Scientist: How does a small protein grip a helical surface where aromatic rings and small side chains lie among charged ones? That is the problem posed by this N-acetyltransferase domain-containing protein from Actinomycetota.

The target sequence is: MSEVEITVVDPEGEEARFCLSSYYAELAERFEEGFDPGESSAPDAAVFREPSGAFLVARGDGQPVGCGAIKYEADGTATIKRMWVSPRARGLGLGRRLLSELEGLARGRGIGVVRLDTNRALTEAIALYRSAGYVGIDRFNDERYAHHWFEKRL

The starting binder, 87 residues long, is: SDKVLVAKFPRPIIVLNGNGVFFWVKKDNGNLQFVDFQKFDDPELTKELEAIVEALRDKELSEEELKKLFEKYQEVLKKNKEAQAAQ

Backbone model:
């Protein structure tokens, strides 16, 4: 895989839907209690479209190999969602690159606090967030599948 | 807003997102492999697909019920491919 390029895409476009399908499938396989998108908050991808958010796709050799999304919250914070990296692209630091790009979008809007939550089964994501300077915080939402809540001051 | 449904049985994982159906399989190493994507433009076929995928999410289905639902799922996919080829 030569170069990986990251761009903002329409969250309802084919590339975003491909990435999201892998994300949902992975959650359904890895979560101990299973995963039902209807029982998690906001499966509507349109929330990740300007001005309320953004959706990033990473491409290697012209093919989607990762994604991440950000939602700009009414309270002036941002929430990162839908982080996924293809097995084909693992070991390339792509998760950190996607996270850094999303943080950059938040900075460009003057947002100083970024939050996220994750399931305890997603050990790779937890390790990524901790290494990227996110710190554990108390629950700030009612996400059914979340076990860890994180925050980073930008 | 469009529905997102995920159905799993046994290795195959079906993700319905809007009028798009994504088919994934779990490999022996635990990674998911993408197999197929179909777009549904016919509203009646889309409704048939949604009903089948919703039924496949029931964890209490017998092995026989799962097999019948998966056969119906495959028939709907075939009808969709034939409808698209005729255009």
């Amino acid at each position: 895989m030569s170069e990986v390029e990251i761009t903002v895409v329409d969250p309802e476009g084919e590339e975003a839907r491909f990435c999201l399908s892998s994300y949902y499938a992975e959650l359904a396989e890895r979560f101990e209690e299973g995963f039902d998108p209807g029982e998690s908050s906001a499966p509507d991808a349109a929330v990740f479209r300007e001005p309320s958010g953004a959706f990033l796709v990473a491409r290697g050799d012209g093919q989607p190999v990762g994604c991440g999304a950000i939602k700009y919250e009414a309270d002036g914070t941002a929430t990162i969602k839908r982080m996924w990296v293809s097995p084909r692209a693992r070991g390339l630091g792509l998760g950190r690159r996607l996270l850094s790009e999303l943080e950059g979008l938040a900075r460009g809007r003057g947002i100083g606090v970024v939050r996220l939550d994750t399931n305890r089964a997603l050990t790779e994501a937890i390790a990524l967030y901790r290494s990227a300077g996110y710190v554990g915080i108390d629950r700030f939402n009612d996400e059914r599948y979340a076990h860890h809540w994180f925050e980073k001051r930008l | 807003s469009d529905k997102v449904l995920v159905a799993k049985f046994p290795r195959p994982i079906i993700v319905l997102n809007g009028n798009g159906v994504f088919f994934w399989v779990k490999k022996d190493n635990g990674n998911l492999q993408f197999v197929d994507f179909q777009k549904f433009d016919d509203p009646e076929l889309t409704k048939e697909l949604e009903a089948i995928v919703e039924a496949l999410r029931d964890k209490e289905l017998s092995e026989e019920e799962l097999k019948k639902l998966f056969e119906k799922y495959q028939e709907v996919l075939k009808k969709n491919k034939e409808a698209q080829a005729a255009q």

Colleague: Every structure and binding effect here is computed, not measured. The binder lays a four-stranded sheet against the target's helical stretch from Arg17 to Glu29. Each mutant is compared with the current lead, initially the starting design.

Scientist: Is the Lys27→Gln + Asn31→Glu mutant predicted to hold the target more tightly?

Colleague: Seemingly yes, and it becomes the lead. Binder position 27, in the third strand, has no steady contact before or after. In the fourth strand, Asn31 rests on target Pro87, whereas Glu31 only grazes Pro87 and Arg90. An acid near that arginine may help, but neither swap can be credited separately.

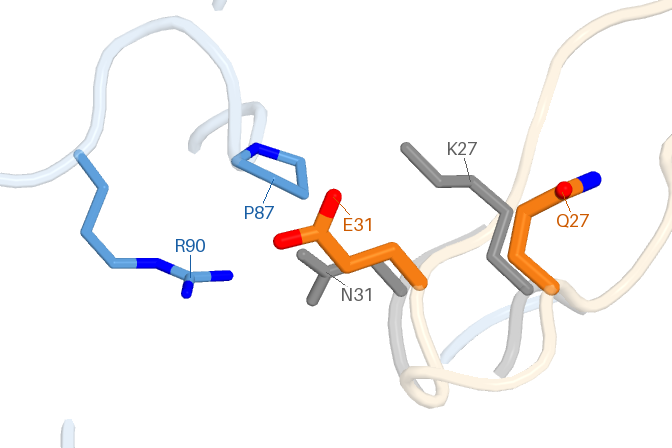
Lys27→Gln + Asn31→Glu near target Pro87 and Arg90, with old side chains gray, new ones orange and target residues blue. Dashes in these pictures mark polar contacts in a single prediction; the text counts only contacts that most of the models share.

Scientist: Is Pro10→Gly + Asn17→Asp worth synthesizing, judging by its predicted binding?

Colleague: Likely so: the predicted gain is large, and both swaps carry forward. In the second strand, Asp17 keeps asparagine's backbone hydrogen bond to target Arg17 and adds a salt bridge. That charge pairing is a plausible cause, though Gly10, in a loop, now brushes target Glu29 and may contribute. Binder Lys8 meanwhile loses its contacts with target Ala28.

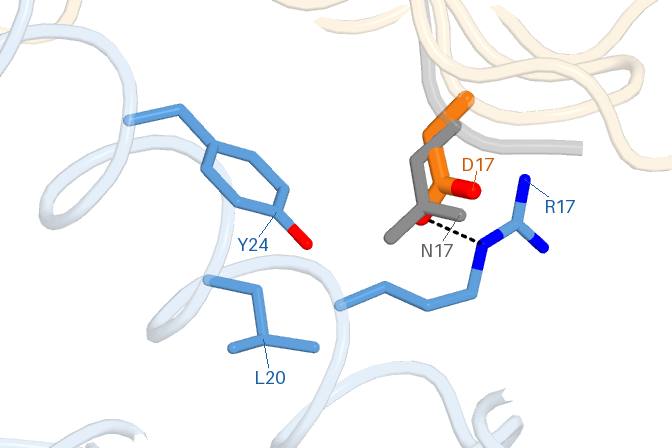
Asn17→Asp with target Arg17, Leu20 and Tyr24.

Scientist: I need something at least as good as the current lead. Does Val4→Glu + Phe34→Met clear that bar?

Colleague: No, it is predicted to fall far short, with no reliable bound arrangement. In the lead, loop residue Val4 sits against target Tyr24 and Pro37, and fourth-strand Phe34 meets target Phe18. Putting a charge on a nonpolar patch or giving up an aromatic partner could each be costly.

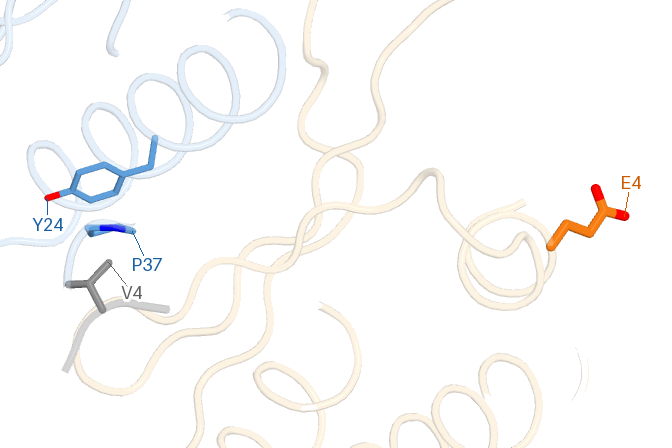
Val4→Glu laid onto the earlier design's pose, with target Tyr24 and Pro37.

Scientist: Would you expect Ile13→Asn to loosen the hold?

Colleague: Yes, sharply in the prediction, which no longer settles on a complex. Ile13, in the second strand, covers target Ala25 and Glu29. In this setting, asparagine apparently cannot make up for the lost hydrocarbon contact.

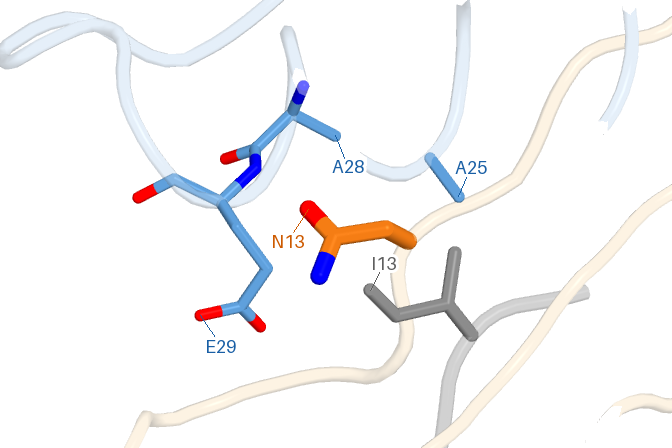
Ile13→Asn laid onto the earlier design's pose, with target Ala25, Ala28 and Glu29.

Scientist: Is Lys8→Arg expected to strengthen binding?

Colleague: No, it is probably neutral, so lysine stays. This first-strand lysine lies against target Glu29 and forms a salt bridge with it. Arginine keeps the contact without the bridge, suggesting that this ion pair matters little.

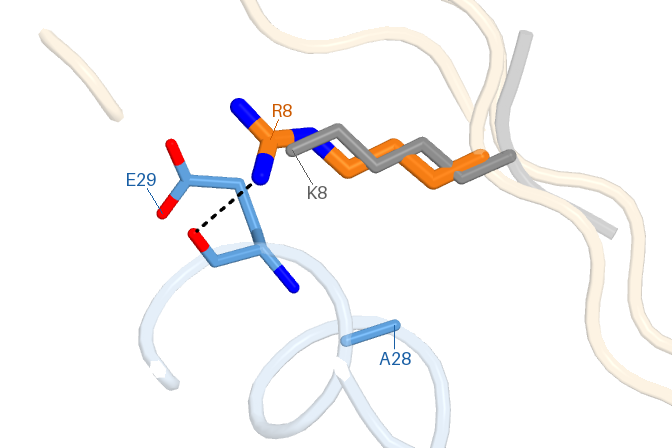
Lys8→Arg with target Ala28 and Glu29.

Scientist: Does Ile13→Trp + Trp24→Ser grip more tightly in the prediction?

Colleague: Seemingly not; its predicted grip is far looser and its placement uncertain. The lead's third-strand Trp24 spans target Phe18, Ser21, Ser22 and Ala25, and hydrogen-bonds to Ser21. Serine could hardly fill that space, and tryptophan at 13 might crowd Ala25 and Glu29. Either could be responsible.

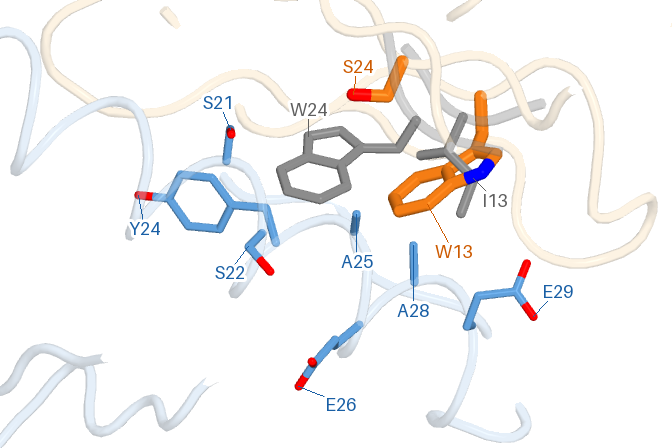
Ile13→Trp + Trp24→Ser laid onto the earlier design's pose, with target Ser21, Ser22, Ala25 and Glu29.

Scientist: Is Asp2→Asn worth making if I want higher predicted affinity?

Colleague: Yes, it is predicted to bind better and takes over as lead. Asp2, near the binder's N-terminus, has no steady contact, and Asn2 just skims target Asp44. So light a contact explains little, but removing a negative charge near an acidic surface may ease repulsion.

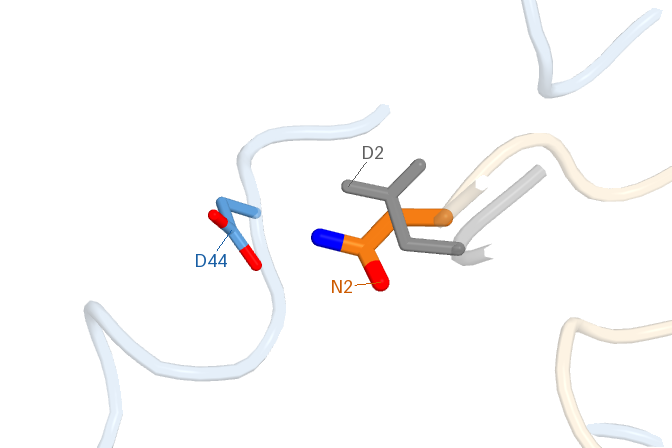
Asp2→Asn near target Asp44.

Scientist: Does Ile13→Asn + Ala83→Lys at least match the current lead?

Colleague: No, it is computed to be far worse, without a dependable docking position. Ile13 touches target Ala25 in this lead, while Ala83, in the binder's second helix, makes no lasting contact. The earlier result points toward position 13.

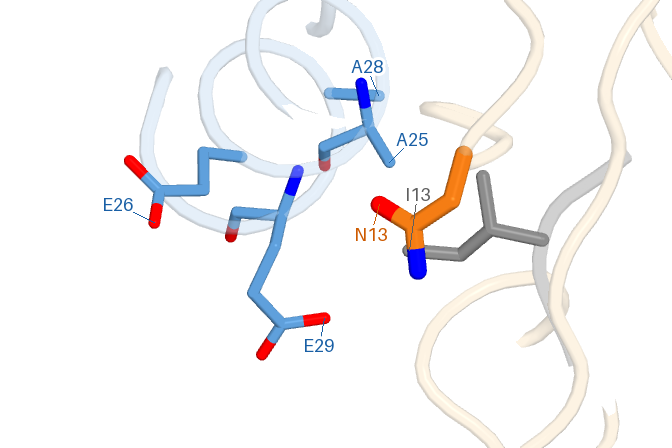
Ile13→Asn laid onto the earlier design's pose, with target Ala25, Glu26, Ala28 and Glu29.

Scientist: Would you expect Ile13→Asn alone to loosen this lead's hold?

Colleague: Yes, the modelled hold weakens greatly, again with no clear placement. Replacing the isoleucine over target Ala25 is enough for that loss without Lys83.

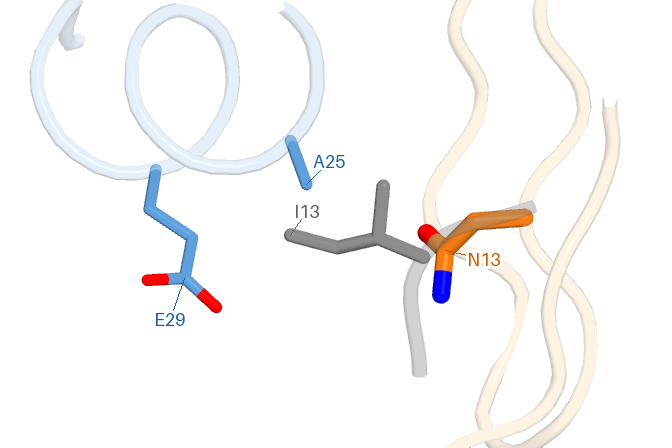
Ile13→Asn with target Ala25 and Glu29.

Scientist: Is Phe22→Ser + Phe37→Tyr likely to strengthen predicted binding?

Colleague: No, it probably weakens it greatly, and no convincing complex emerges. The lead's third-strand Phe22 nestles against target Arg17, Phe18 and Ser21, while fourth-strand Phe37 only brushes Arg17. Losing the central ring looks costlier than adding a peripheral hydroxyl, though the swaps come together.

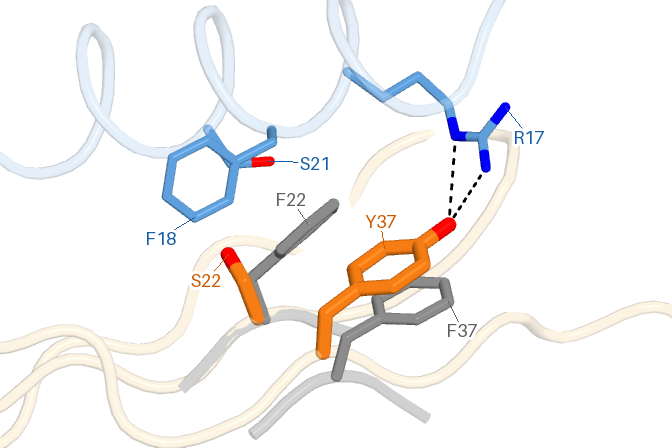
Phe22→Ser + Phe37→Tyr with target Arg17, Phe18 and Ser21.

Scientist: Is Phe22→Leu computed to hold on more tightly?

Colleague: Seemingly not; predicted binding drops steeply and the pose becomes unreliable. Leucine is still hydrophobic, so greasiness alone appears insufficient. The pocket formed by target Arg17, Phe18 and Ser21 may need a broad, flat ring.

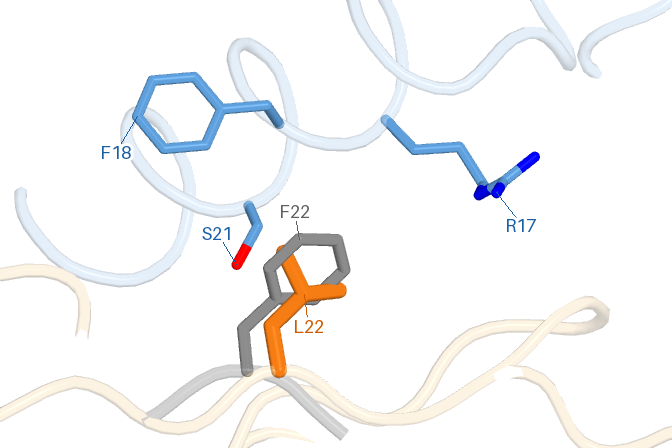
Phe22→Leu with target Arg17, Phe18 and Ser21.

Scientist: Is Pro12→Ala + Ile13→Asn worth synthesizing for a stronger predicted hold?

Colleague: Yes, predicted binding improves, and this is the new lead. Where isoleucine touches target Ala25, Asn13 touches both Ala25 and Glu29 and hydrogen-bonds to Glu29. Binder Lys8 trades its Glu29 contacts for a hydrogen bond to the backbone of target Ala28, and binder Val15 leaves target Tyr24.

Position 12 makes no steady contact either way, yet it is the only difference from the Asn13 mutant of the same lead, which fares so poorly. Removing proline may free the strand to position the asparagine. What Ala12 does alone is unknown.

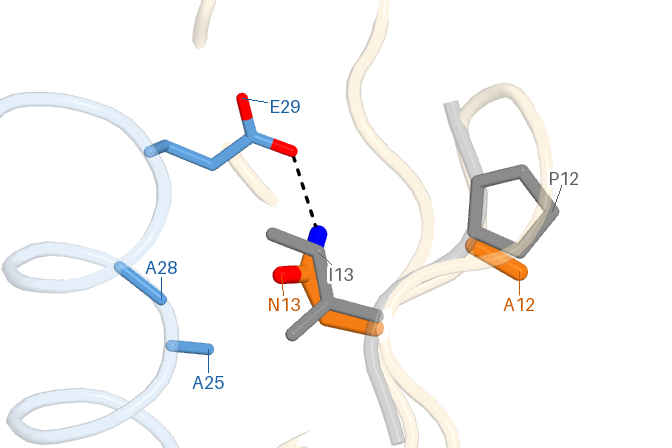
Pro12→Ala + Ile13→Asn with target Ala25, Ala28 and Glu29.

Scientist: Does Val15→Ser + Glu31→Thr keep up with the current lead?

Colleague: No, it is expected to fall far behind, with no trustworthy pose. In the lead, second-strand Val15 rests on target Ser21, and Glu31 now lies against target Pro87. Serine offers less surface and favors strands less than valine, but the threonine could also be at fault.

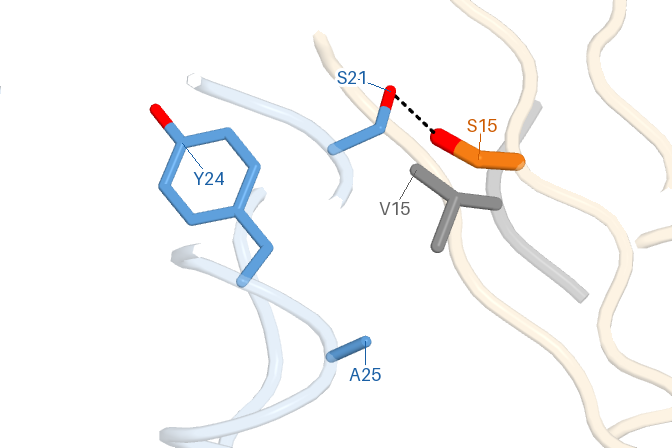
Val15→Ser with target Ser21, Tyr24 and Ala25.

Scientist: Would you expect Arg11→His + Glu31→Tyr to loosen the hold?

Colleague: No, the predicted hold is about the same, and the lead stands. Loop residue 11 loses a faint contact with target Glu29, while tyrosine meets target Pro87 as glutamate does. Position 31 therefore seems not to require an acid.

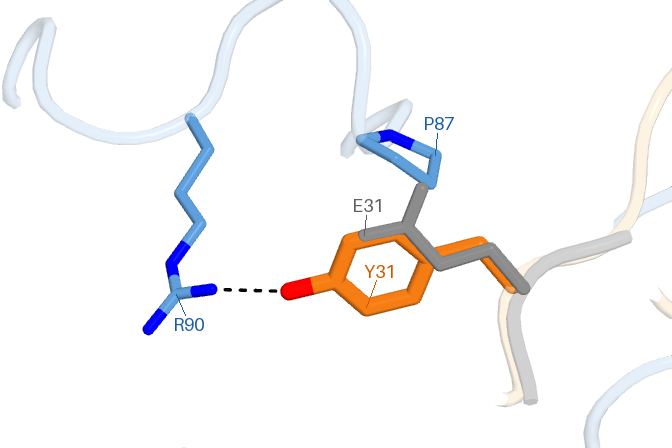
Glu31→Tyr with target Pro87 and Arg90.

Scientist: Is Val6→Ala + Leu32→His likely to improve binding?

Colleague: No, it is predicted to bind far worse, and its position on the target is unresolved. First-strand Val6 contacts target Tyr24 and Pro37 in the lead, and fourth-strand Leu32 covers target Ala25 and Glu26. One swap shrinks a nonpolar contact and the other makes one more polar; their effects cannot be separated.

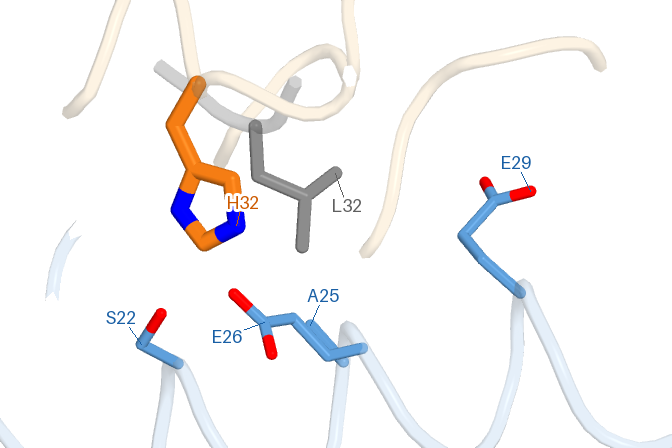
Leu32→His laid onto the earlier design's pose, with target Ser22, Ala25, Glu26 and Glu29.

Scientist: Does Phe34→Met + Phe37→Ile tighten the predicted grip?

Colleague: Seemingly not; the modelled grip is much weaker, with no settled complex. The swaps remove the ring against target Phe18 and the one skimming target Arg17. Both mutants with Met34 fare badly, which suggests its ring matters, although each carries another swap.

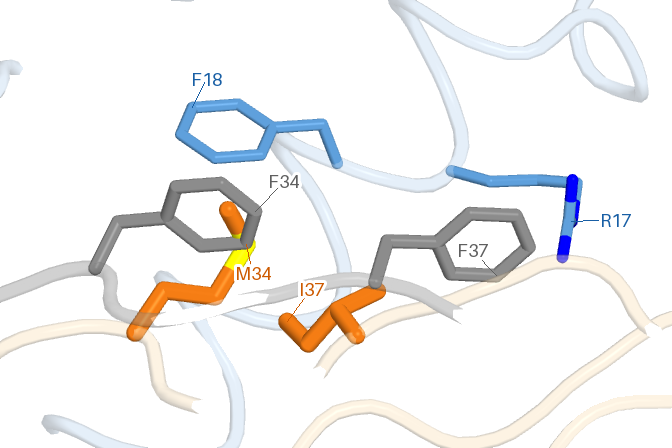
Phe34→Met + Phe37→Ile with target Arg17 and Phe18.

Scientist: Is Phe22→Leu + Trp24→Asn worth making, going by its computed affinity?

Colleague: No, it is expected to bind far worse and finds no credible pose. Both rings over target Phe18 and Ser21 are gone, along with tryptophan's hydrogen bond. Leu22 alone is already damaging in an earlier lead, so the cost of Asn24 is unclear.

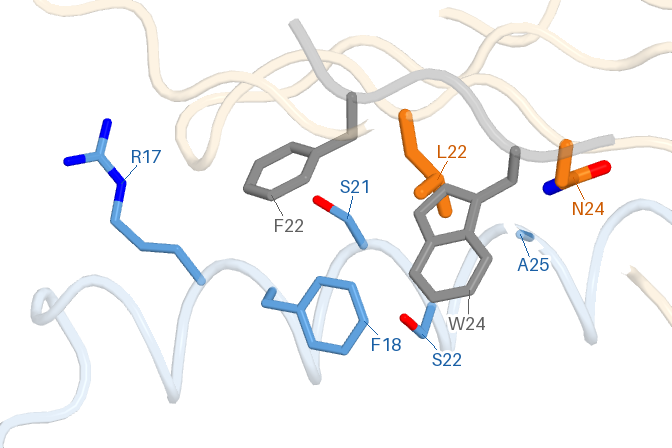
Phe22→Leu + Trp24→Asn with target Arg17, Phe18, Ser21, Ser22 and Ala25.

Scientist: Which design is best overall?

Colleague: The one carrying Asp2→Asn + Pro10→Gly + Pro12→Ala + Ile13→Asn + Asn17→Asp + Lys27→Gln + Asn31→Glu. It is predicted to bind far better than the start, with a confidently modelled interface.

Its sequence is: SNKVLVAKFGRANIVLDGNGVFFWVKQDNGELQFVDFQKFDDPELTKELEAIVEALRDKELSEEELKKLFEKYQEVLKKNKEAQAAQ

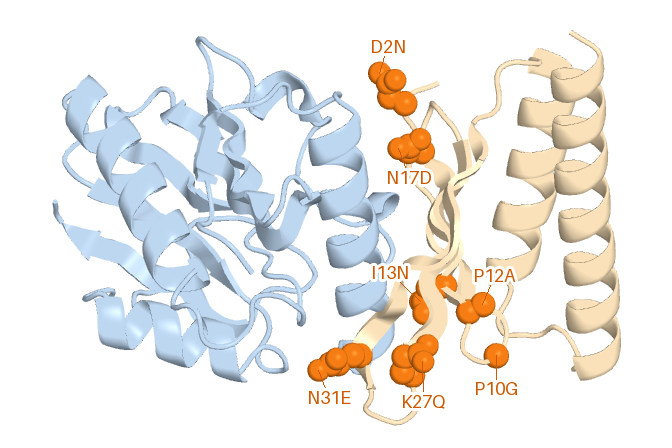
The final complex, with the target pale blue, the binder pale orange and side chains that differ from the start as orange spheres.

Scientist: So what does this target want from a binder?

Colleague: The predictions favor an aromatic cluster around target Phe18 and Ser21: binder Phe22, Trp24 and Phe34, with the firmest evidence for Phe22. Around it they favor aliphatic side chains, with Val4 and Val6 on target Tyr24 and Pro37, Val15 on Ser21, and Leu32 on Ala25 and Glu26, though these are only ever changed in paired swaps.

The favored design also pairs charges at the edges: binder Asp17 with target Arg17, Lys26 with target Glu29, and Arg57 with target Asp36. Position 2 does better as a neutral amide, while 8 and 31 tolerate some change. Avoid shrinking the aromatic rings or making the nonpolar contacts polar. The exception is Asn13, which is favored beside Ala12 and strongly disfavored beside Pro12.